# A nanobody against the helical face of an Enterococcus antitoxin

An isoleucine sits among leucines and tyrosines on a helical face of the target, an antitoxin epsilon/PezA domain-containing protein from Enterococcus. The starting nanobody covers it with CDR1 and CDR2, while CDR3 lies along a neighbouring loop.

Target sequence: MDYKIDYELTAKIEIINEFSYGIYNRLLNYILNNGIDKNGSNLYSAILSTLRRMLSIDLFSYNRGELDKMLIYWKNMNQYINEITDKVKTQPV

Starting nanobody: EVQLVESGGGLVQPGRSLTLSCAASGFTSRISLMGWYRQAPGKQRELVAAILGELTYYIDSVRGRFTISRDNAKNSIYLQMNSLRPEDTALYYCARVVKSSSSDTQKLYWGQGTQVTVSS

The predicted pose of the binder on its target:
């Protein structure tokens, strides 16, 4: 095979998929395993519906600059999810 | 203490715009899962828009007209409401999901609301 493989582009797509799919599953499990009131559950469900739509987009149709912005976005989102699910459970009084 | 303070409501004519603001205090420097709800007279409170990081959600009736945004430096979220219609008339609430200090449960906290009235 003499095709040129863009390993950097492929790696970015794989990282974006890992973060986005992981965030979706983590939020879903968090909702299922935590006592969240009815309106709070609706708010999380709204965000999950946005994530589900984003999981279905064709990342291979995006250029490198767009994927770089997406990677930063998903890394930041992962930090937010960590704060919600891991670090927020013991808030200072 | 956790506080959510809405502002920016008012009486406007159909087709006009308003910007609602919600300042959050008593939290860390990052904004968590937040949203805007509204309740019209005689109706159930309904979600209008939600934001987590750069993820946004809108109900169909406001998509394309309303924009939720946030400013992490001011610990605030906003709802830009364009092309307002009489059916947008409601008391608008800012809401935030916060973990209870004494348990692992999550609660949705509300502000006092800001009235938006769209009429001739």
């Amino acid at each position: 095979m003499d095709y040129k493989i863009d390993y950097e582009l492929t790696a970015k797509i794989e990282i974006i998929n890992e973060f986005s799919y992981g965030i979706y599953n983590r939020l879903l499990n968090y909702i299922l395993n935590n006592g969240i009131d009815k309106n709070g559950s609706n708010l999380y469900s709204a965000i999950l519906s946005t994530l589900r739509r984003m999981l279905s987009i064709d990342l291979f149709s995006y250029n490198r600059g767009e994927l770089d912005k997406m990677l930063i976005y998903w890394k930041n989102m992962n930090q937010y999810i960590n704060e919600i699910t891991d670090k927020v459970k013991t808030q200072p009084v | 203490e956790v506080q959510l303070v809405e502002s920016g409501g008012g009486l406007v004519q159909p087709g006009r715009s308003l910007t609602l603001s919600c300042a959050a205090s008593g939290f860390t420097s990052r904004i968590s899962l937040m949203g805007w709800y509204r309740q019209a007279p005689g109706k159930q409170r309904e979600l209008v828009a939600a934001i987590l990081g750069e993820l946004t959600y809108y109900i169909d009736s406001v998509r394309g007209r309303f924009t939720i945004s946030r400013d992490n430096a001011k610990n605030s979220i906003y709802l830009q409401m364009n092309s307002l219609r009489p059916e947008d008339t409601a008391l608008y609430y800012c809401a935030r999901v916060v973990k209870s200090s004494s348990s692992d449960t999550q609660k949705l906290y509300w502000g006092q609301g800001t009235q938006v009235t769209v009429s001739s």

That isoleucine is the target's Ile47; numbering is sequential along each chain and follows no antibody scheme. Structures and binding changes alike come from computation, not laboratory measurement. Each mutant is made from, and compared with, the best nanobody so far, called the incumbent.

## The binder surface around target Leu43 and Ile47

Leu33Val, in CDR1, is predicted to be beneficial and gives a new incumbent. Leucine rests against the target's Leu43, Tyr44 and Ile47, and valine keeps the same partners. The contacts alone do not explain the gain, though a shorter hydrophobic side chain may let the surfaces settle together more comfortably.

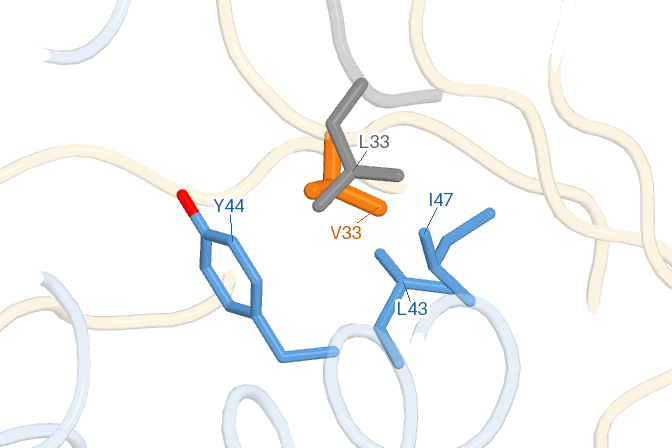
Leu33Val, with the old side chain in gray, the new one in orange, and target Leu43, Tyr44 and Ile47 in blue. Throughout, dashed lines are the polar contacts of just the one model drawn; a bond that most other predictions lack is treated as absent in the text.

Gly35Lys ranks far lower. This CDR1 glycine only grazes the target's Leu43, and with lysine the binder has no reliable predicted placement. A long, charged side chain probably finds neither room nor enough water beside the leucine.

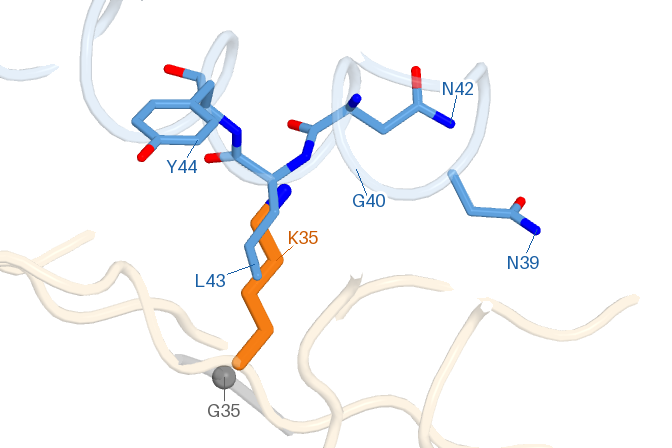
Gly35Lys laid onto the earlier pose, near target Asn39, Leu43 and Tyr44.

The CDR2 mutant combining Ile51Trp, Glu54Leu and Leu55Ile is predicted to bind much worse. In the incumbent, Ile51 brushes target Ile47, Glu54 lies against target Tyr73 and Met77, and Leu55 nestles among target Ile47, Leu51 and Met77. The mutant yields no dependable complex. Added bulk, lost charge or altered branching could each be responsible.

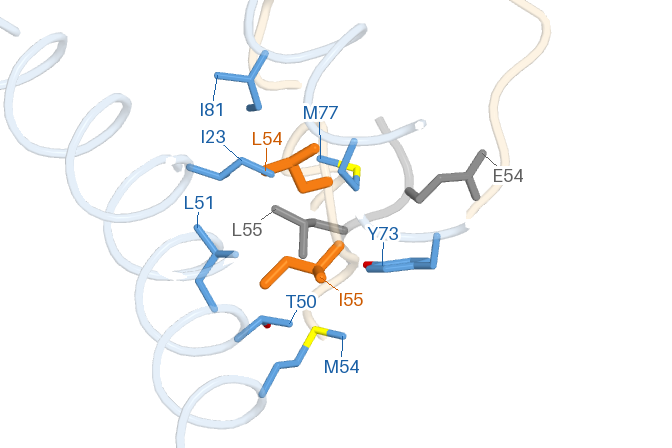
Leu55Ile and Glu54Leu superimposed on the earlier pose, with target Leu51, Met54, Tyr73 and Met77.

With Leu52Glu, predicted affinity is far lower. The binder's leucine occupies a hydrophobic patch formed by target Leu27, Ile47, Tyr80 and Ile84, whereas the mutant cannot be placed with confidence. Burying a carboxylate there would probably strip away its water without supplying a compensating charge.

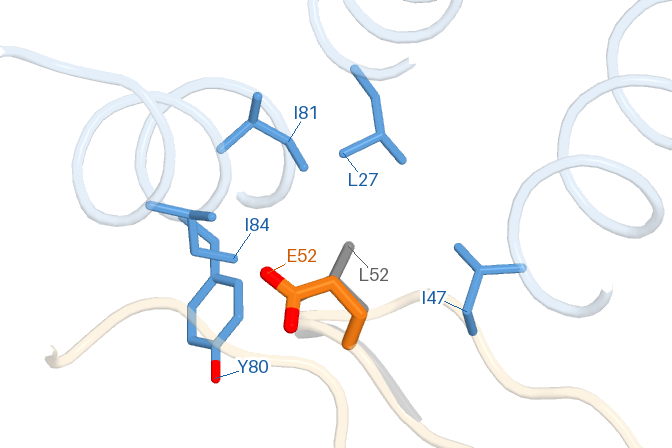
Leu52Glu laid onto the earlier pose, among target Leu27, Ile47, Tyr80 and Ile84.

Val33Phe is predicted to be strongly deleterious. Valine fits against target Leu43, Tyr44 and Ile47, but phenylalanine leaves the binding geometry uncertain. Since valine outranks both leucine and phenylalanine, and all are hydrophobic, the likely constraint at this position is space.

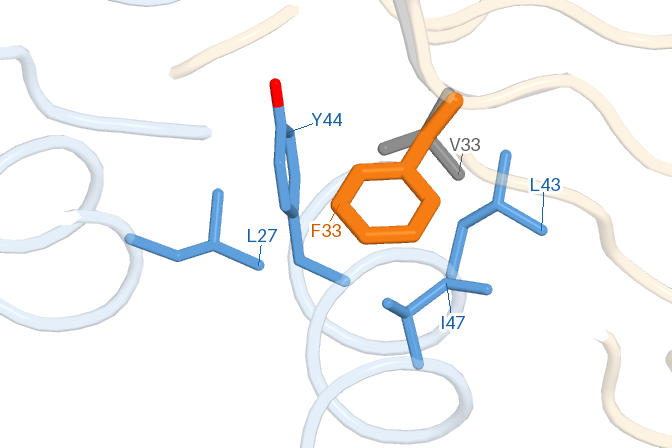
Val33Phe overlaid on the earlier pose, facing target Leu27, Leu43, Tyr44 and Ile47.

Ala50Tyr, in CDR2, ranks much lower than the incumbent. Alanine's methyl group meets target Leu43 and Ile47, and no convincing complex emerges with tyrosine. Where a methyl already reaches the helix, a phenol ring would plausibly hold the proteins apart.

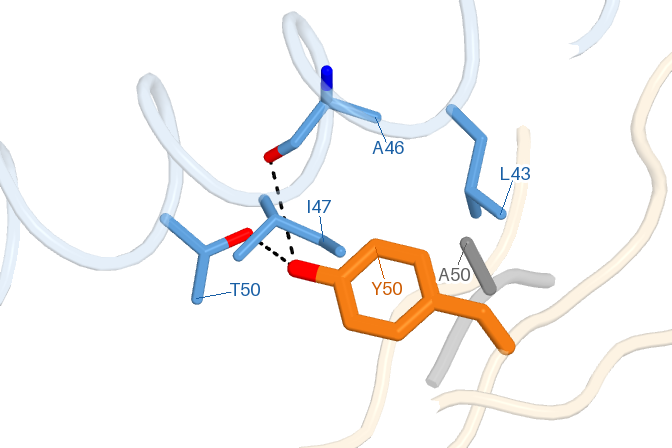
Ala50Tyr beside target Leu43, Ala46, Ile47 and Thr50.

The Ser32Ile mutant is predicted to bind far worse. This CDR1 serine makes only glancing contact with target Tyr44, and the mutant's position on the target is unresolved. So slight a contact does not explain the loss; a small polar residue may instead help the loop keep its shape.

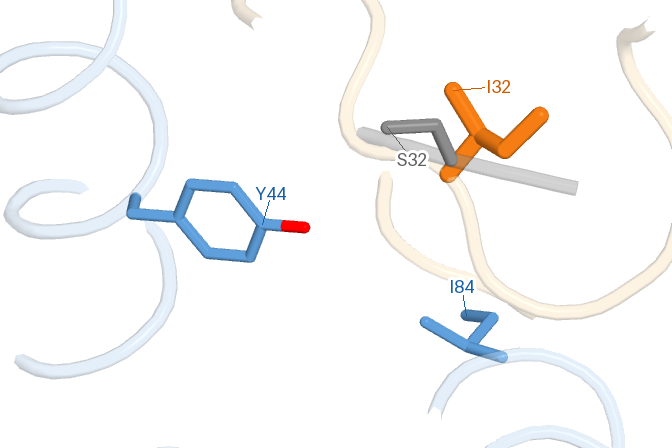
Ser32Ile laid onto the earlier pose, near target Tyr44 and Ile84.

Together, Ser32Tyr, Met34Trp and Ile51Phe lower predicted affinity sharply. The original residues scarcely reach target Tyr44, Leu43 and Ile47, respectively, and the aromatic replacements give no trustworthy arrangement. They may crowd the interface or the nanobody's own interior, but their effects cannot be separated.

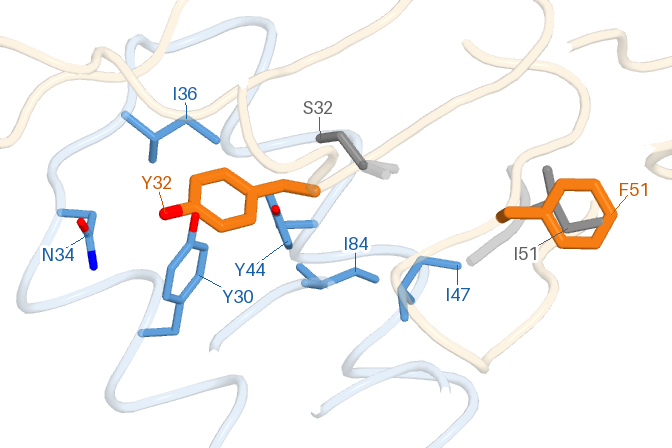
Ser32Tyr and Ile51Phe superimposed on the earlier pose, with target Tyr30, Tyr44, Ile47 and Ile84.

A mutant carrying Ile31Val, Ser32Arg and Leu52Ile ranks far lower. In the incumbent, Ile31 leans on target Tyr80, Glu83 and Ile84, Ser32 skims target Tyr44, and Leu52 fills the patch between target Ile47 and Ile84. No reliable contacts can be assigned afterwards. Arginine is the most drastic chemical change, yet reshaping either aliphatic residue could also spoil the fit.

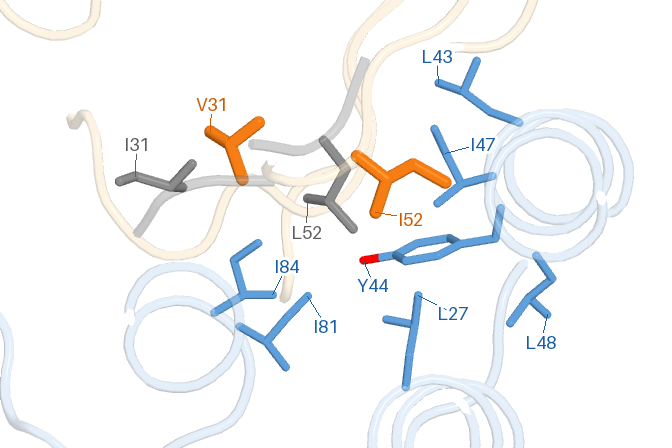
Leu52Ile and Ile31Val overlaid on the earlier pose, near target Leu27, Ile47, Ile81 and Ile84.

## The flanks of CDR2 and CDR1

Tyr57His is predicted to bind better and joins Val33 in the incumbent. The CDR2 tyrosine simply rests on target Ala46. Histidine preserves that contact while forming hydrogen bonds to the backbone of Ala46 and to target Ser49. Its compact ring, with nitrogens able to donate or accept, appears to suit this more polar stretch of helix.

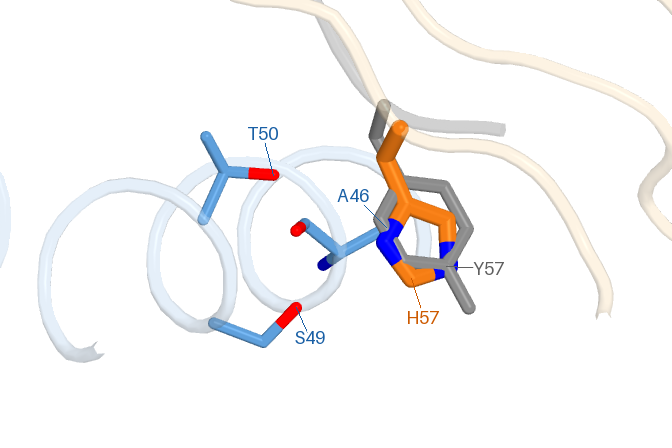
Tyr57His alongside target Ala46, Ser49 and Thr50.

For Met34Val, in CDR1, predicted affinity is much lower. Both side chains have only marginal contact with target Leu43, but their neighbours change: binder Val33 picks up contact with target Ile47, while binder Ile31 loses target Tyr80. Methionine at this position usually points into a nanobody's core, so the penalty may reflect altered support for the loop.

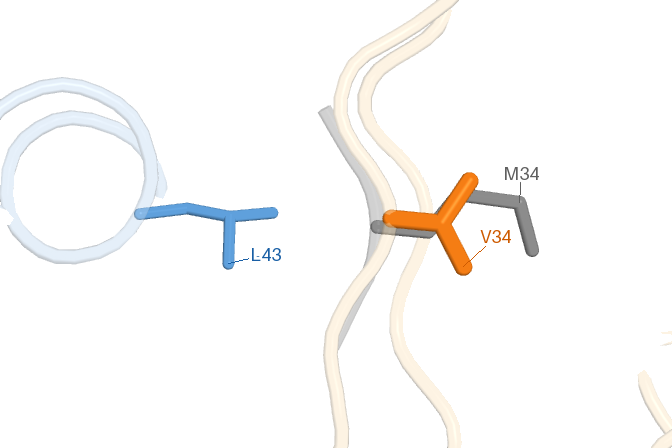
Met34Val near target Leu43.

Ile31Tyr is predicted to be deleterious. Isoleucine touches target Tyr80, Glu83 and Ile84, whereas tyrosine retains Glu83 and Ile84 but loses Tyr80. A flat ring apparently follows this helical surface less well than a branched aliphatic chain, despite being larger.

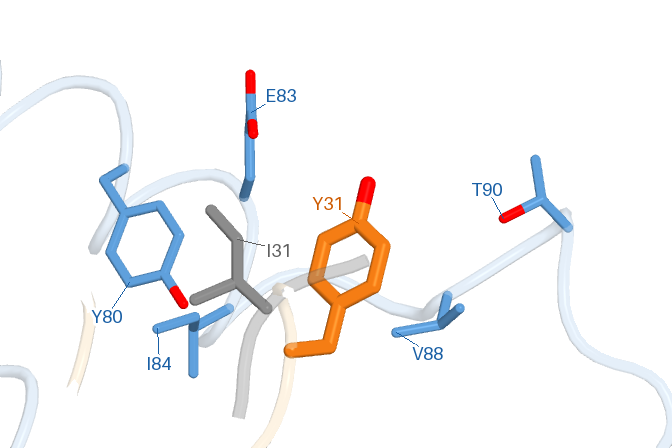
Ile31Tyr with target Tyr80, Glu83 and Ile84.

## CDR3 and the target loop around Ile36

Leu108Val is predicted to be neutral, and the incumbent keeps its leucine. Either residue lies against target Asn39, and the valine mutant adds a hydrogen bond from its backbone to target Asp37. That bond brings no evident advantage, perhaps because it merely replaces one made with water.

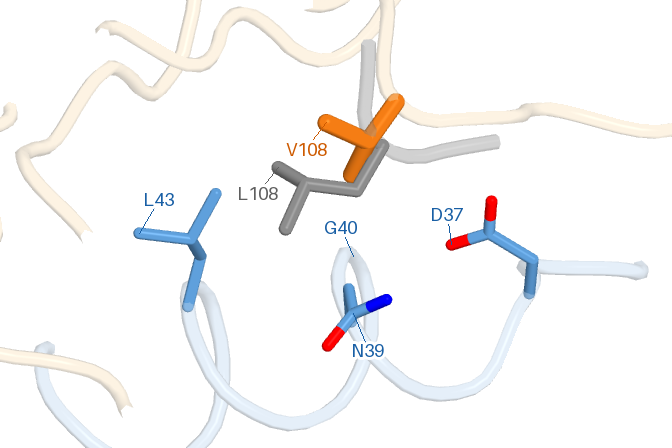
Leu108Val beside target Asp37, Asn39 and Gly40.

The combination of Glu54Asn, Val97Ile and Asp104Ile ranks lower. Binder residue 54 stays against target Tyr73 and gains a backbone hydrogen bond to it. Ile97 keeps valine's contacts with target Gly40 and Tyr44 and also reaches Leu43, while residue 104 remains at the fringe, near target Gly35. These contacts do not account for the decline; crowding at 97 or an exposed hydrophobic group at 104 might.

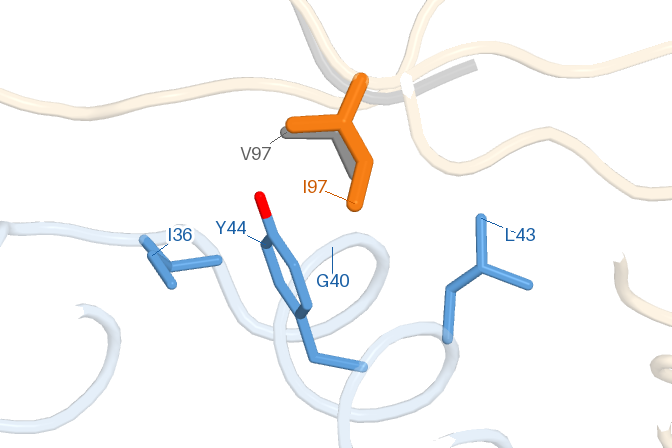
Val97Ile among target Ile36, Gly40, Leu43 and Tyr44.

With Gly53Val, Thr105Arg and Gln106Leu, predicted affinity is higher, and all three pass into the incumbent. In CDR2, valine settles onto target Met77 and Tyr80, which glycine hardly reaches. Arg105 likewise makes fuller contact with target Gly35 than threonine does. Leu106 gives up glutamine's hydrogen bond to target Tyr30 and its backbone bond to Asp37, but keeps the backbone pairing with Gly35 and lies against Tyr30, Asn34 and Ile36.

Elsewhere, binder Thr28 gains a hydrogen bond to the backbone of target Thr90. Binder Lys99 now touches target Asn34 and pairs backbones with target Gln91, while binder Ile31 loses target Glu83. Broader hydrophobic coverage may underlie the gain, but no single mutation can be credited.

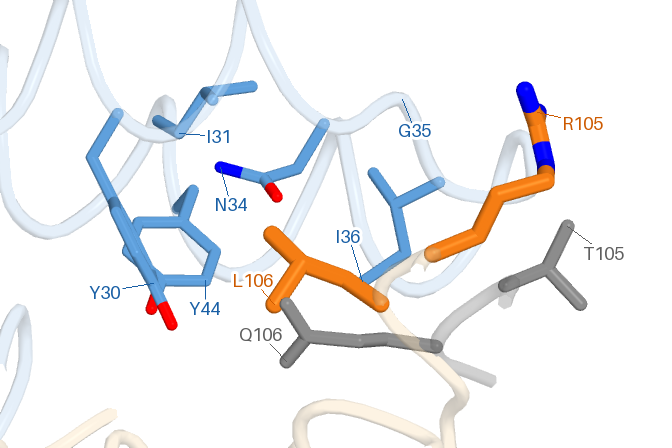
Gln106Leu and Thr105Arg with target Tyr30, Asn34, Gly35 and Ile36.

## The target's C-terminal tail

Phe27Asn, in CDR1, is predicted to bind worse. Phenylalanine only brushes target Gln91, and asparagine has no persistent partner on the target. The losses fall on other residues: binder Val2 and Gly26 let go of Gln91, and binder Thr28 loses its hydrogen bond to target Thr90. The aromatic ring probably braces this part of the nanobody against the tail.

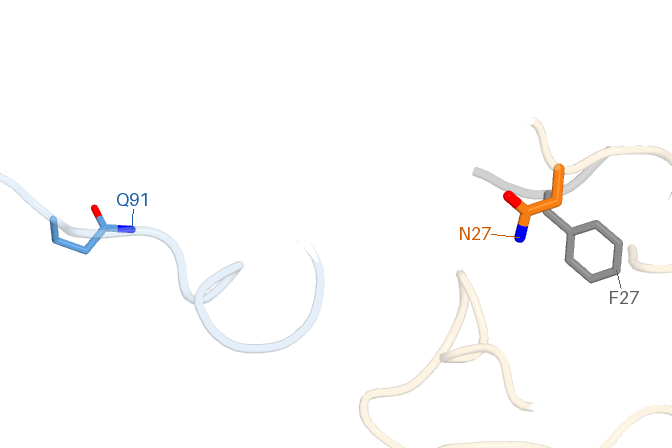
Phe27Asn near target Gln91.

Val98Leu, Ser101Ile and Ser102Ile, all in CDR3, are jointly predicted to be deleterious. In the incumbent, Val98 rests on target Gln91, while the serines form hydrogen bonds to the target backbone at Gln91 and Val93. Of the replacements, only Ile101 holds a steady contact, with target Thr90. Binder Val2, Gly26 and Thr28 also lose tail contacts. Exposed peptide groups seem better served by hydroxyls than by hydrocarbon, although the change at 98 may contribute.

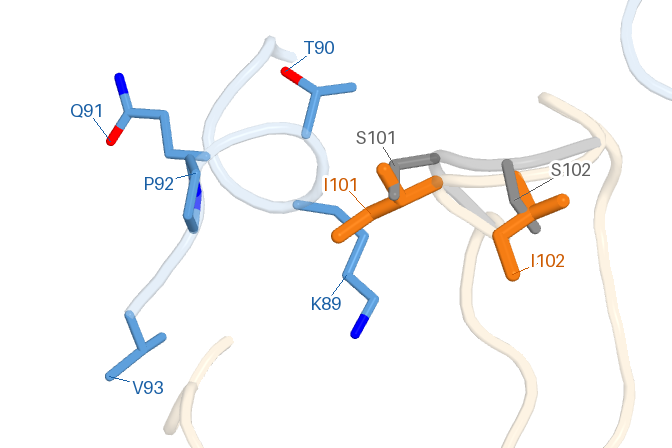
Ser101Ile and Ser102Ile along the target segment from Lys89 to Val93.

## The interface as a whole

The best design carries Leu33Val, Gly53Val, Tyr57His, Thr105Arg and Gln106Leu. It ranks far higher than the starting nanobody, and its interface is predicted with confidence.

Final nanobody: EVQLVESGGGLVQPGRSLTLSCAASGFTSRISVMGWYRQAPGKQRELVAAILVELTHYIDSVRGRFTISRDNAKNSIYLQMNSLRPEDTALYYCARVVKSSSSDRLKLYWGQGTQVTVSS

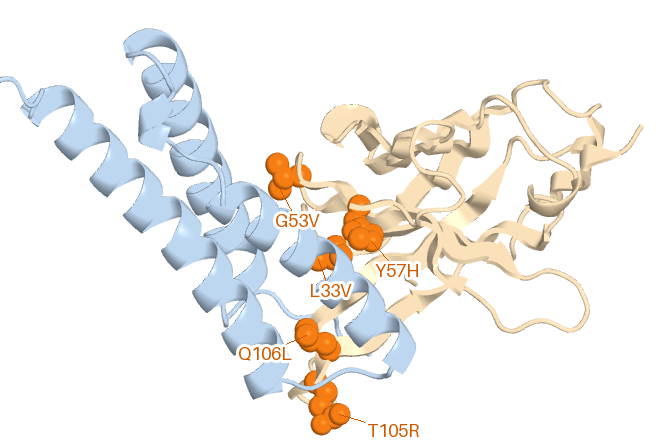
The final complex, with the target in pale blue, the binder in pale orange, and side chains that differ from the start as orange spheres.

The predictions favor closely fitted aliphatic side chains over the target's helices. On the binder, that means alanine at 50 and valine at 33 beside target Leu43, leucines at 52 and 55 around target Ile47, and isoleucine at 31 against target Tyr80 and Ile84. Valine at 53, arginine at 105 and leucine at 106 are favored as a set.

Around this centre, the preferred contacts are more polar. Binder His57 forms hydrogen bonds with target Ala46 and Ser49, and binder Thr28 and the CDR3 stretch from Lys99 to Ser102 engage the backbone of the tail. Binder Arg30 forms a salt bridge with target Glu83, although no mutant tests it.

The predictions argue against aromatic rings at binder positions 31, 33 and 50, lysine at 35, a negative charge at 52, and a bulkier, more hydrophobic CDR3 facing the tail. They also favor keeping the binder's Phe27, Ser32, Met34 and Gly35, which touch the target little but probably provide the shape and clearance that their neighbours need.